The surface of arsenate reductase that this minibinder covers has two neighbouring parts: a hollow of loops and helix ends lined with arginines, and an acidic turn between two strands near the end of the chain. The binder lays its helices against the turn and a long loop across the hollow. All structures here come from a prediction model, and each effect is derived by comparing computed interfaces, with nothing measured.

Target: MKPIIYHNPACGTSRNTLAILEASGETPEVIEYLVNPPSRARLVELLAAMQMPPRELLRRKGTPYDDLKLDNPALTDYQLIDAMIDHPILINRPVVITEKGTALCRPSERVFELLENPVAQFTKEDGETVTPASSQEHNPDRSAQ

Starting binder: NLLIILIKIIITKILIKILLRRVQRLKQMEDSEESRRRQRRTRRPIRKLRQMLTALEALANGQEPEVDPSVEEADAADAAADQ

Co-folded model of the target and the binder:
Amino acid sequence: MKPIIYHNPACGTSRNTLAILEASGETPEVIEYLVNPPSRARLVELLAAMQMPPRELLRRKGTPYDDLKLDNPALTDYQLIDAMIDHPILINRPVVITEKGTALCRPSERVFELLENPVAQFTKEDGETVTPASSQEHNPDRSAQ
Amino acid sequence: NLLIILIKIIITKILIKILLRRVQRLKQMEDSEESRRRQRRTRRPIRKLRQMLTALEALANGQEPEVDPSVEEADAADAAADQ
């Protein structure tokens, strides 16, 4: 199976994740989801594969999250998914799909868990060097994005 | 003026390269908390320069610059590590 990345080229985390996939010898299908957003059915599949409620996939900073009042706990999963379909900028990135699984790769080194071919280390755009051990030690609080 | 934007892109790339070399030299020193802290403090301006480079490249292509929120996320992670 060819890896798939839901990519935003303006995002450093998304760029580093794509670069790690390429360093592993993969040629992923790159979907710029702001231009070619996932269908509702696809988004539901991604959330199920990640075992992730829709609220955990929402971006807050730099999006209409606050204007749409998405912090309201009375909003249903359907309403949150509707918001992401109507406003793809709300979808957190990058989401990566490989034969090993589907994950929101924040930080970028989480993608090491999805690689078919191991990469011993990778140096990010800012000079930080990460290893597969780094991905195991990371705090999984992705809402801070 | 496109020429000015292209010159700024070149200068920004050079500055990023210089700082990346500094991070690499710090990694080659003995691993210590002080060395790791200096690396984090050097990476912060690299992220700001990458953000500027992305904005300059968008302007050179006649596009509007986007804000990259991952810079703030990485800055926050480094600040937490310094605590």
């Amino acid at each position: 199976m060819k890896p798939i990345i839901y990519h935003n080229p303006a995002c450093g985390t998304s760029r580093n994740t794509l670069a790690i996939l390429e360093a592993s010898g993969e040629t992923p299908e790159v979907i710029e989801y702001l231009v070619n957003p996932p269908s509702r059915a696809r988004l539901v599949e991604l959330l199920a594969a990640m075992q992730m409620p829709p609220r955990e996939l929402l971006r807050r900073k730099g999006t209409p999250y606050d204007d749409l009042k998405l912090d309201n706990p009375a909003l249903t999963d359907y309403q949150l998914i509707d918001a992401m379909i109507d406003h793809p900028i709300l979808i957190n990135r990058p989401v990566v799909i490989t034969e090993k699984g589907t994950a929101l790769c924040r930080p970028s080194e989480r993608v090491f868990e999805l690689l078919e071919n191991p990469v011993a280390q990778f140096t990010k755009e800012d000079g930080e060097t990460v290893t597969p051990a780094s991905s195991q030690e990371h705090n999984p609080d992705r809402s801070a994005q | 003026n496109l020429l000015i934007i292209l010159i700024k892109i070149i200068i920004t790339k050079i500055l990023i390269k210089i700082l990346l070399r500094r991070v690499q030299r710090l990694k080659q020193m003995e691993d210590s908390e002080e060395s790791r802290r200096r690396q984090r403090r050097t990476r912060r301006p690299i992220r700001k320069l990458r953000q500027m480079l992305t904005a300059l490249e968008a302007l050179a292509n006649g596009q509007e610059p986007e804000v990259d929120p991952s810079v703030e996320e990485a800055d926050a992670a480094d600040a937490a590590a310094d605590q």

The acidic turn runs from the target's Glu125 to Glu128, while its Arg15, Arg59, Arg93 and Arg106 lie around the hollow. Each mutant is built on the current lead, at first the starting design, and compared with it. Replaced residues are always the binder's, and the partners they touch are the target's.

Problem. In the binder's loop, Glu66 rests on Ala10 and Glu73 forms a salt bridge with Arg106. Is predicted binding lost with E66R and E73Q?

Solution. Yes, it declines sharply, and no reliable pose emerges. The pair removes negative charge and adds positive charge near an arginine-rich surface, a plausible cause, though the replacements cannot be judged separately.

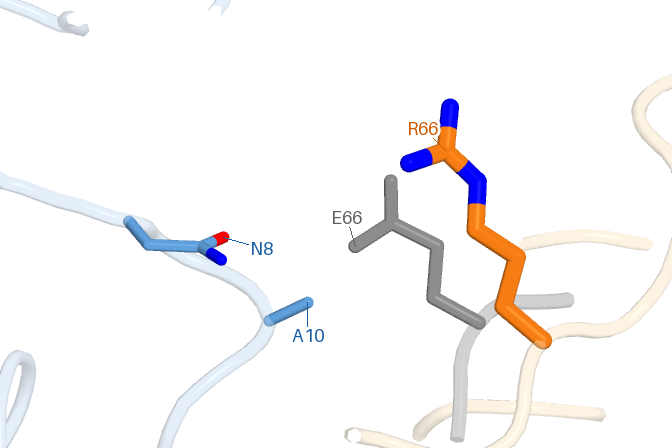
E66R is overlaid on the earlier pose near Asn8 and Ala10, with the old side chain gray, the new one orange and target residues blue. Each close-up shows one of several predicted models, with close polar atoms joined by dashes; the description keeps to bonds found in a majority of the models.

Problem. On the second helix, Ile46 leans on Asp126, and Arg50 pairs with Glu125 while lying near the like-charged Arg15. Would I46L with R50K be a step backward in the model?

Solution. Yes, predicted binding worsens greatly, leaving the placement uncertain. Both replacements are conservative, so the turn may depend on side-chain shape as well as general chemistry.

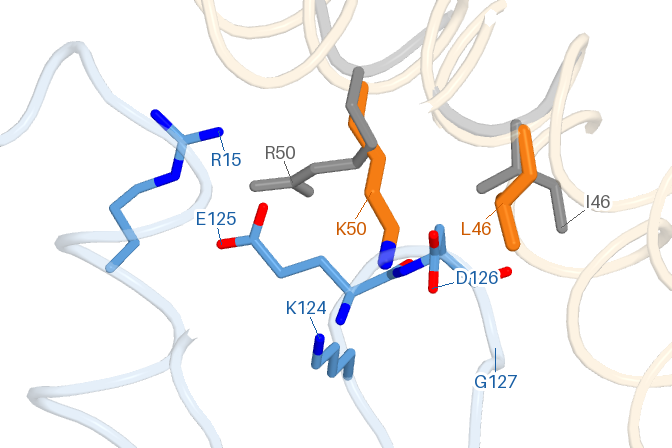
R50K and I46L are overlaid near Arg15, Glu125 and Asp126.

Problem. Arg47, on the same helix, presses against Asp126 and forms a salt bridge with it. Say what R47K does to the computed interaction.

Solution. It loosens it drastically, and the model cannot settle on a pose. Lysine keeps the charge but lacks arginine's flat guanidinium group, which can engage both oxygens of a carboxylate. That geometry probably matters here.

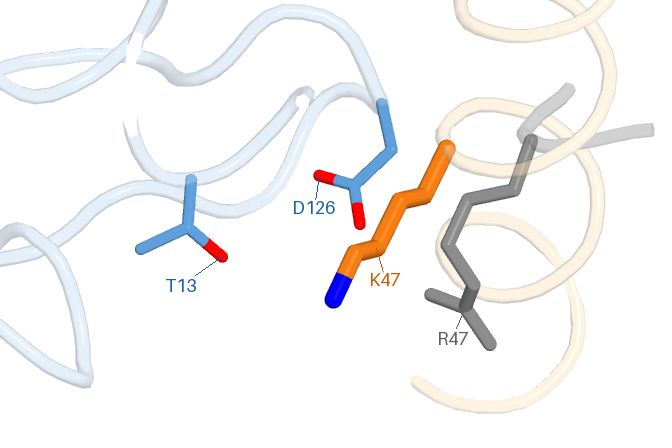
R47K is overlaid near Thr13 and Asp126.

Problem. Asp68 touches Cys11 and pairs with Arg15, and both it and Ser70 hydrogen-bond to the backbone of Gly12. Is predicted binding lost with D68N and S70G, combined with R47K at the Asp126 bridge?

Solution. Yes, heavily, with no dependable pose. Since R47K does this alone, we learn little about the loop replacements.

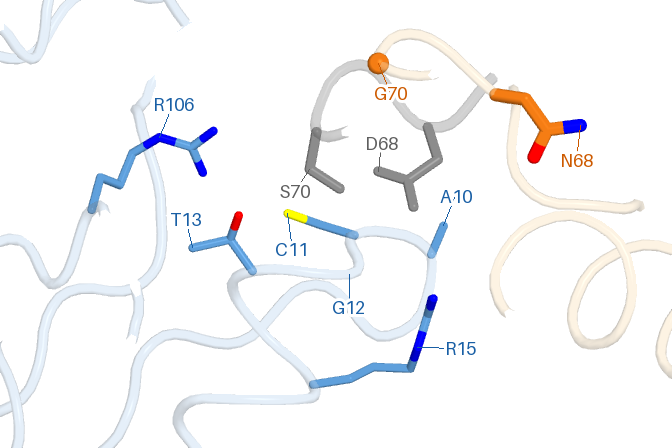
D68N and S70G are overlaid near Cys11, Gly12 and Arg15.

Problem. Return to Glu66, resting on Ala10. Would E66A alone be a step backward?

Solution. Yes, modelled binding worsens greatly and the pose becomes unreliable. Alanine removes both the charge and most of the side chain, and either loss could be responsible.

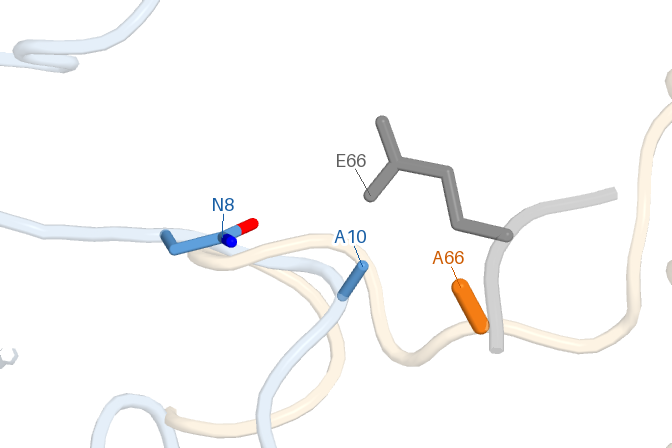
E66A is overlaid near Asn8 and Ala10.

Problem. Along the loop, Glu66 covers Ala10, Pro69 grazes Arg59 and Arg93, and Ala74 has no lasting partner. Say what E66I, P69G and A74E do to the predicted interaction.

Solution. They tighten it, and this mutant becomes the current lead. Ile66 still covers Ala10, Gly69 just brushes Arg59, and Glu74 hydrogen-bonds to Thr13, despite nearing the like-charged Asp126. The binder's Arg43 gains a bridge to Asp126, and its Asp68 trades the bond to Gly12 for one to Asn8. The credit cannot be divided, but position 66 evidently can do without charge here, suggesting that alanine was too small.

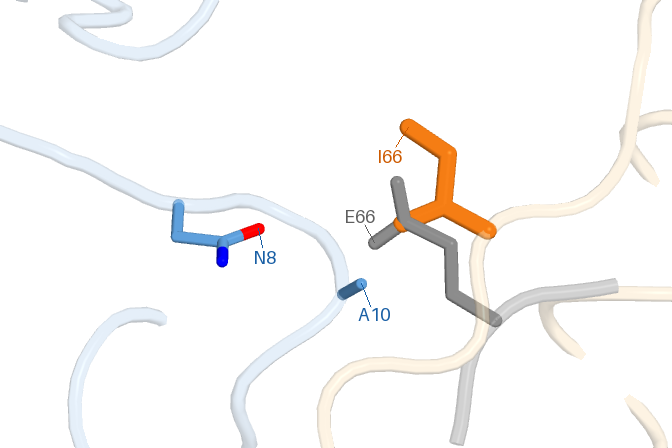
E66I is shown beside Asn8 and Ala10.

Problem. Lys27, on the first helix, hydrogen-bonds to Thr129 and the backbone of Gly127. Asp68 now bonds to Asn8, touches Ala10 and Cys11, and pairs with Arg59 and Arg93. Is predicted binding lost with K27Y and D68Y?

Solution. Yes, it falls steeply, with no trustworthy pose. Uncharged rings replace well-connected charged groups on both parts of the site, and either could do the damage.

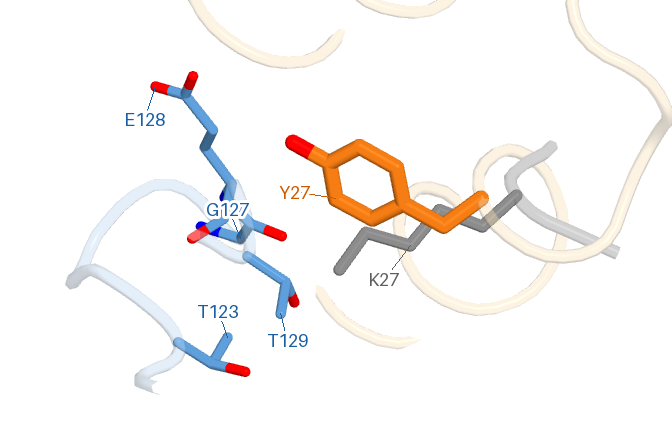
K27Y is overlaid near Gly127, Glu128 and Thr129.

Problem. Asp68 sits between Asn8, Arg59 and Arg93, while Glu72 has no stable contact. Would D68W with E72D be a step backward?

Solution. Yes, computed binding worsens severely and the placement is unresolved. Tryptophan is the likelier culprit, being bulky and unable to form salt bridges, although E72D is not tested alone.

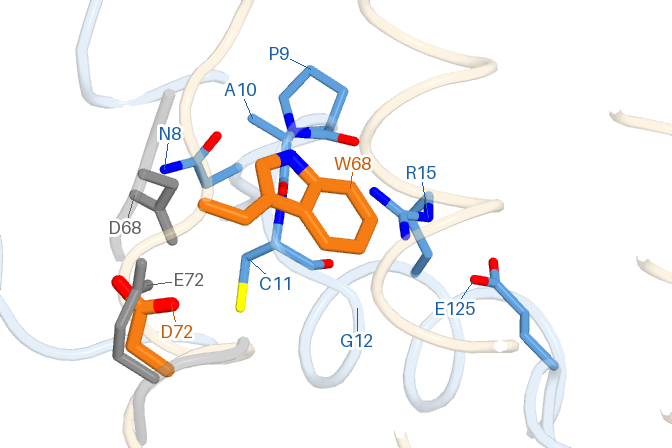
D68W and E72D are overlaid near Asn8, Ala10, Cys11 and Arg15.

Problem. Ser70 lies against Cys11. Glu73 touches Lys61 and forms salt bridges with Arg59, Arg93 and Arg106. Say what S70D and E73Y do to the modelled interaction.

Solution. They tighten it, giving a new current lead in a shifted pose. Asp70 pairs with Arg93 and Arg106, while Tyr73 has no consistent partner, and the binder's Arg50 loses its bridge to Glu125. The carboxylate has in effect moved along the loop, perhaps to a better position for meeting the arginines.

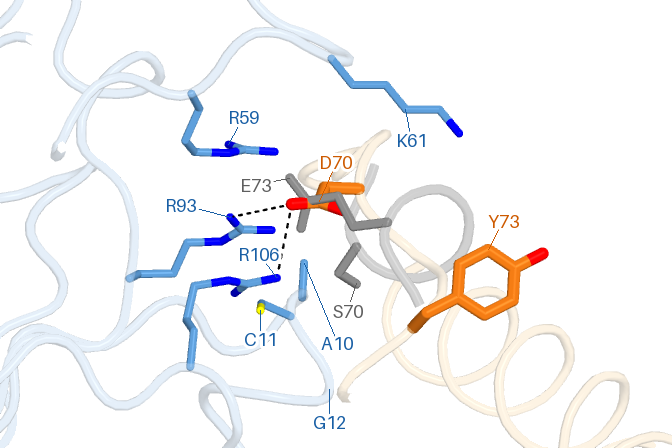
S70D and E73Y are shown with Cys11, Arg59, Arg93 and Arg106.

Problem. Arg43, on the second helix, lies against Asp126 and Glu128 and pairs with the former. Glu74 touches Thr13. Is predicted binding lost with R43Y and E74L?

Solution. Yes, it declines sharply, and no convincing pose remains. Tyrosine gives up a charge that suits the acidic turn, and leucine offers no polar group to a threonine. Either may matter.

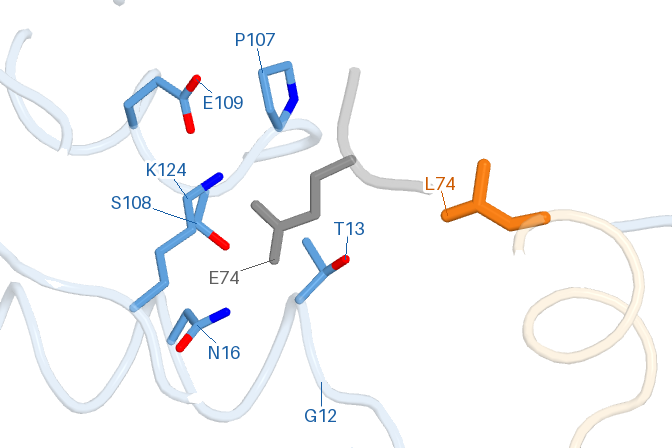
E74L is overlaid near Thr13, Pro107 and Ser108.

Problem. Arg47 still holds its salt bridge with Asp126. Would R47D be a step backward?

Solution. Yes, predicted binding worsens greatly, without a credible pose. Aspartate would face a like charge. Taken with the lysine mutant, this suggests that the position needs both arginine's charge and its shape.

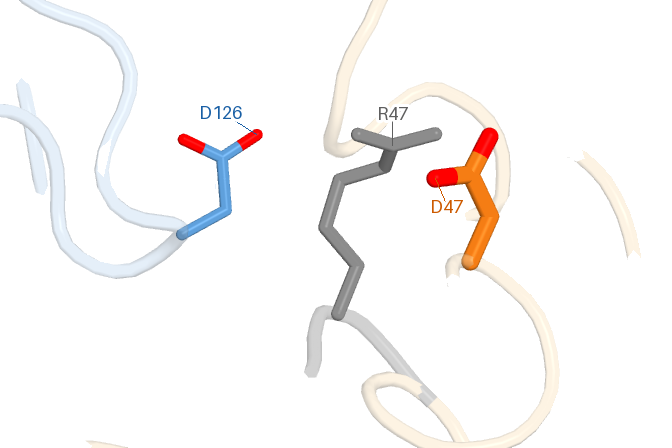
R47D is overlaid beside Asp126.

Problem. Farther along that helix, Gln51 skims Arg15, and Thr54 touches Ala10 and hydrogen-bonds to Arg15. Say what Q51K and T54R do to the computed interaction.

Solution. They loosen it, and the pose moves. Lys51 finds no regular partner, Arg54 lies against Arg15, and the binder's Asp68 loses its bridge to Arg93. Repulsion from Arg15 is a likely cause: positive charge seems to suit this helix only where it faces the acidic turn.

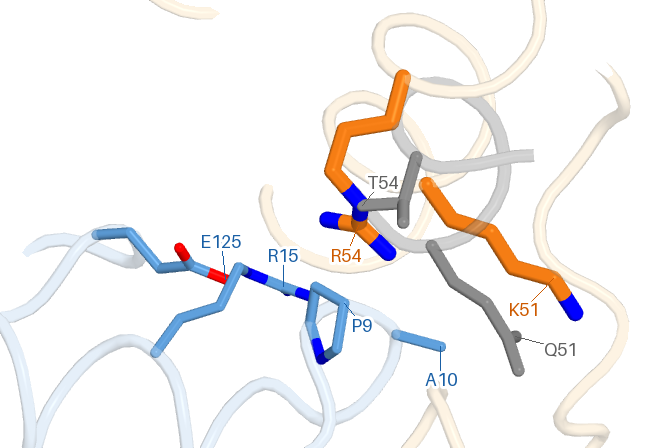
T54R and Q51K are shown with Pro9, Ala10 and Arg15.

Problem. Thr42, on the second helix, makes no lasting contact, and Glu72 now pairs with Lys61. Is predicted binding lost with T42A and E72G?

Solution. No, it is gained, and this mutant becomes the current lead. Ala42 stays clear of the target, but in a shifted pose the backbone of Gly72 hydrogen-bonds to Thr13 and Arg106. The binder's Asp70 and Val71 add backbone bonds to Arg93 and Gly12 respectively, and its Thr54 leaves Ala10 and Arg15 for Pro9. Glycine may let the loop settle closer, though a contribution from T42A cannot be excluded.

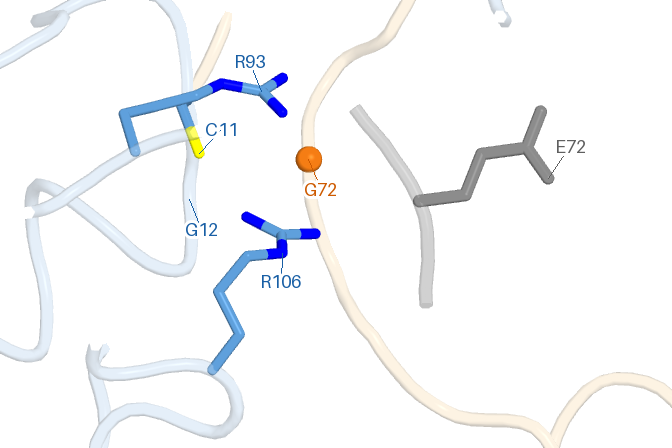
E72G is shown with Gly12, Arg93 and Arg106, the old binder overlaid on the new pose.

Problem. Thr54 now rests on Pro9. Would T54Y be a step backward?

Solution. No, the model calls it a step forward, and it takes over as the current lead. Tyr54 covers both Pro9 and Ala10, and the binder's Ile66 gains contact with Leu34. This lone replacement earns the credit, probably because the ring buries a nonpolar patch without bringing positive charge toward Arg15.

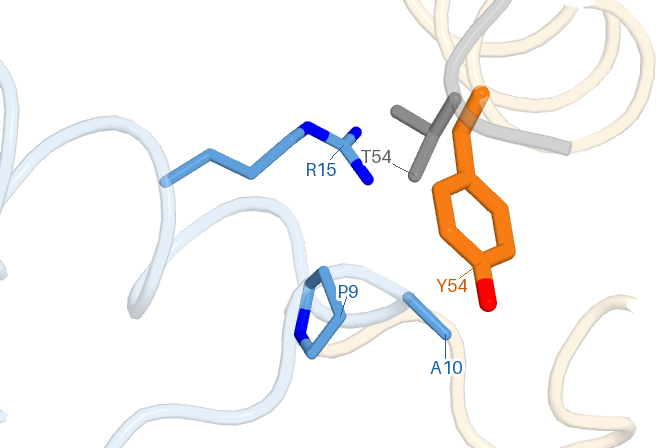
T54Y is shown with Pro9, Ala10 and Arg15.

Problem. Arg43 bridges to Asp126 and touches Glu128, and Gln51 now hydrogen-bonds to Arg15 and the backbone of Ala10. Say what R43D and Q51V do to the predicted interaction.

Solution. They loosen it drastically, leaving the pose in doubt. Aspartate would be repelled by the acidic turn, and valine's side chain cannot hydrogen-bond, so both are suspects.

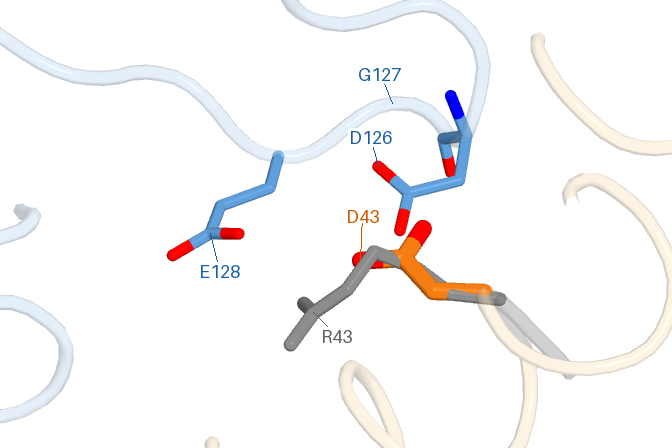
R43D is overlaid near Asp126, Gly127 and Glu128.

Problem. Asp31, in a connecting loop, has no regular partner. Arg47 pairs with Asp126, and Asp68 bonds to Asn8 and pairs with Arg59 and Arg93. Is predicted binding lost with D31N, R47W and D68E?

Solution. Yes, it declines steeply as the pose shifts. Asn31 stays out of contact and Glu68 keeps the aspartate's partners, but Trp47 only grazes Asp126, and the binder's Asp70 lets go of Lys61 and Arg93. Losing Arg47 fits the earlier results, although the longer glutamate might also displace the loop.

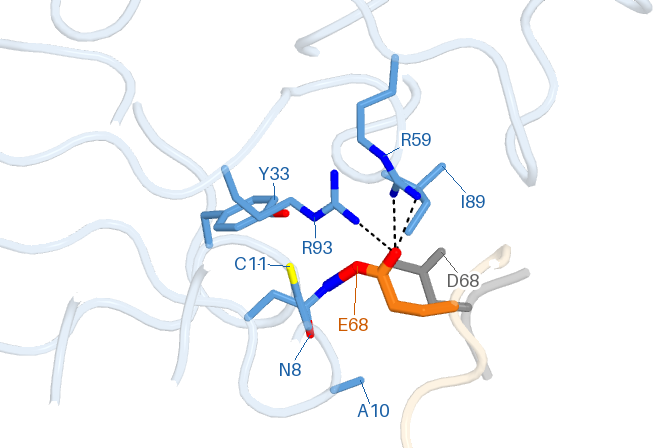
D68E is shown with Asn8, Ala10, Arg59 and Arg93.

Problem. Ile46 leans on Asp126. Tyr73 has by now settled against Gly12 and Glu125, hydrogen-bonding to Arg15 and Glu125. Would I46Y with Y73N be a step backward?

Solution. Yes, modelled binding worsens greatly and the binder moves. Tyr46 adds a hydrogen bond to Glu125, but Asn73 holds nothing steadily. The binder's Arg47 loses its bridge to Asp126, and its Arg50 pairs with Glu125 while crowding Arg15. Asparagine is probably too short to span the two parts of the site, and the larger residue at 46 may push the helix aside.

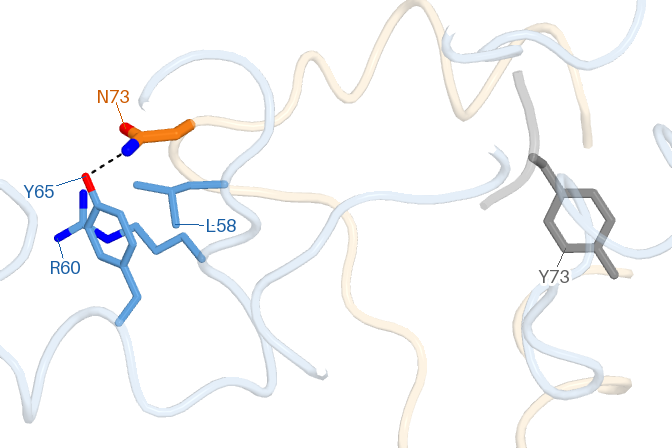
Y73N is shown with the target's Leu58, Arg60 and Tyr65, the old binder overlaid on the new pose.

Problem. Ile66 nestles against Pro9, Ala10 and Leu34, while Glu74 hydrogen-bonds to Thr13 and touches Pro107. Say what I66N and E74D do to the computed interaction.

Solution. They loosen it. Both new side chains make only glancing contact, and the binder's Asp68 loses Asn8, Arg59 and Arg93. A polar residue on the nonpolar patch and a shorter reach toward Thr13 may together unseat the loop.

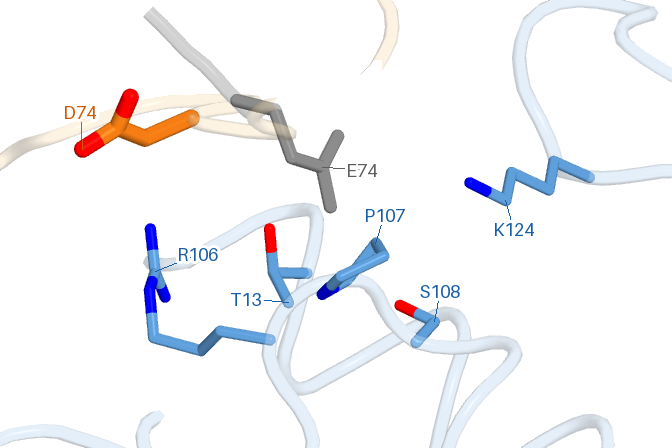
E74D is shown with Thr13, Arg106 and Pro107.

The best design overall is the T54Y mutant, which also carries T42A, E66I, P69G, S70D, E72G, E73Y and A74E. It is predicted to bind far better than the start, with a confidently modelled interface.

Final binder: NLLIILIKIIITKILIKILLRRVQRLKQMEDSEESRRRQRRARRPIRKLRQMLYALEALANGQEPIVDGDVGYEDAADAAADQ

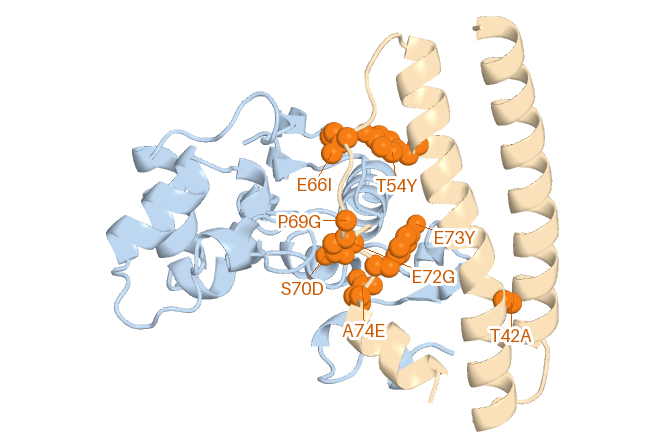
The final complex shows the target in pale blue, the binder in pale orange and side chains that differ from the start as orange spheres.

What, then, does this target want? At its acidic turn, the predictions favor a basic helical face: the binder's Arg43 and Arg47 on Asp126 and its Arg50 on Glu125, with Ile46 packed alongside and Lys27 bonding to Gly127 and Thr129. The evidence is firmest for Arg47, where even lysine is a poor substitute.

In the hollow they favor a loop with carboxylates at binder positions 68 and 70, facing the target's Arg59 and Arg93, and a glycine at 72 where the backbone comes close. The binder's Tyr73 links Arg15 to Glu125, its Glu74 reaches Thr13, and its neutral Gln51 bonds to Arg15. The target's nonpolar Pro9, Ala10 and Leu34 are best covered by an aromatic ring at binder position 54 and a branched hydrophobic side chain at 66.

The predictions argue against acids facing the turn, added positive charge near the target's Arg15, rings at binder position 68, and small or neutral polar residues at 66. Most of these preferences come from combined replacements, so they are less certain than the lessons of Arg47 and Tyr54.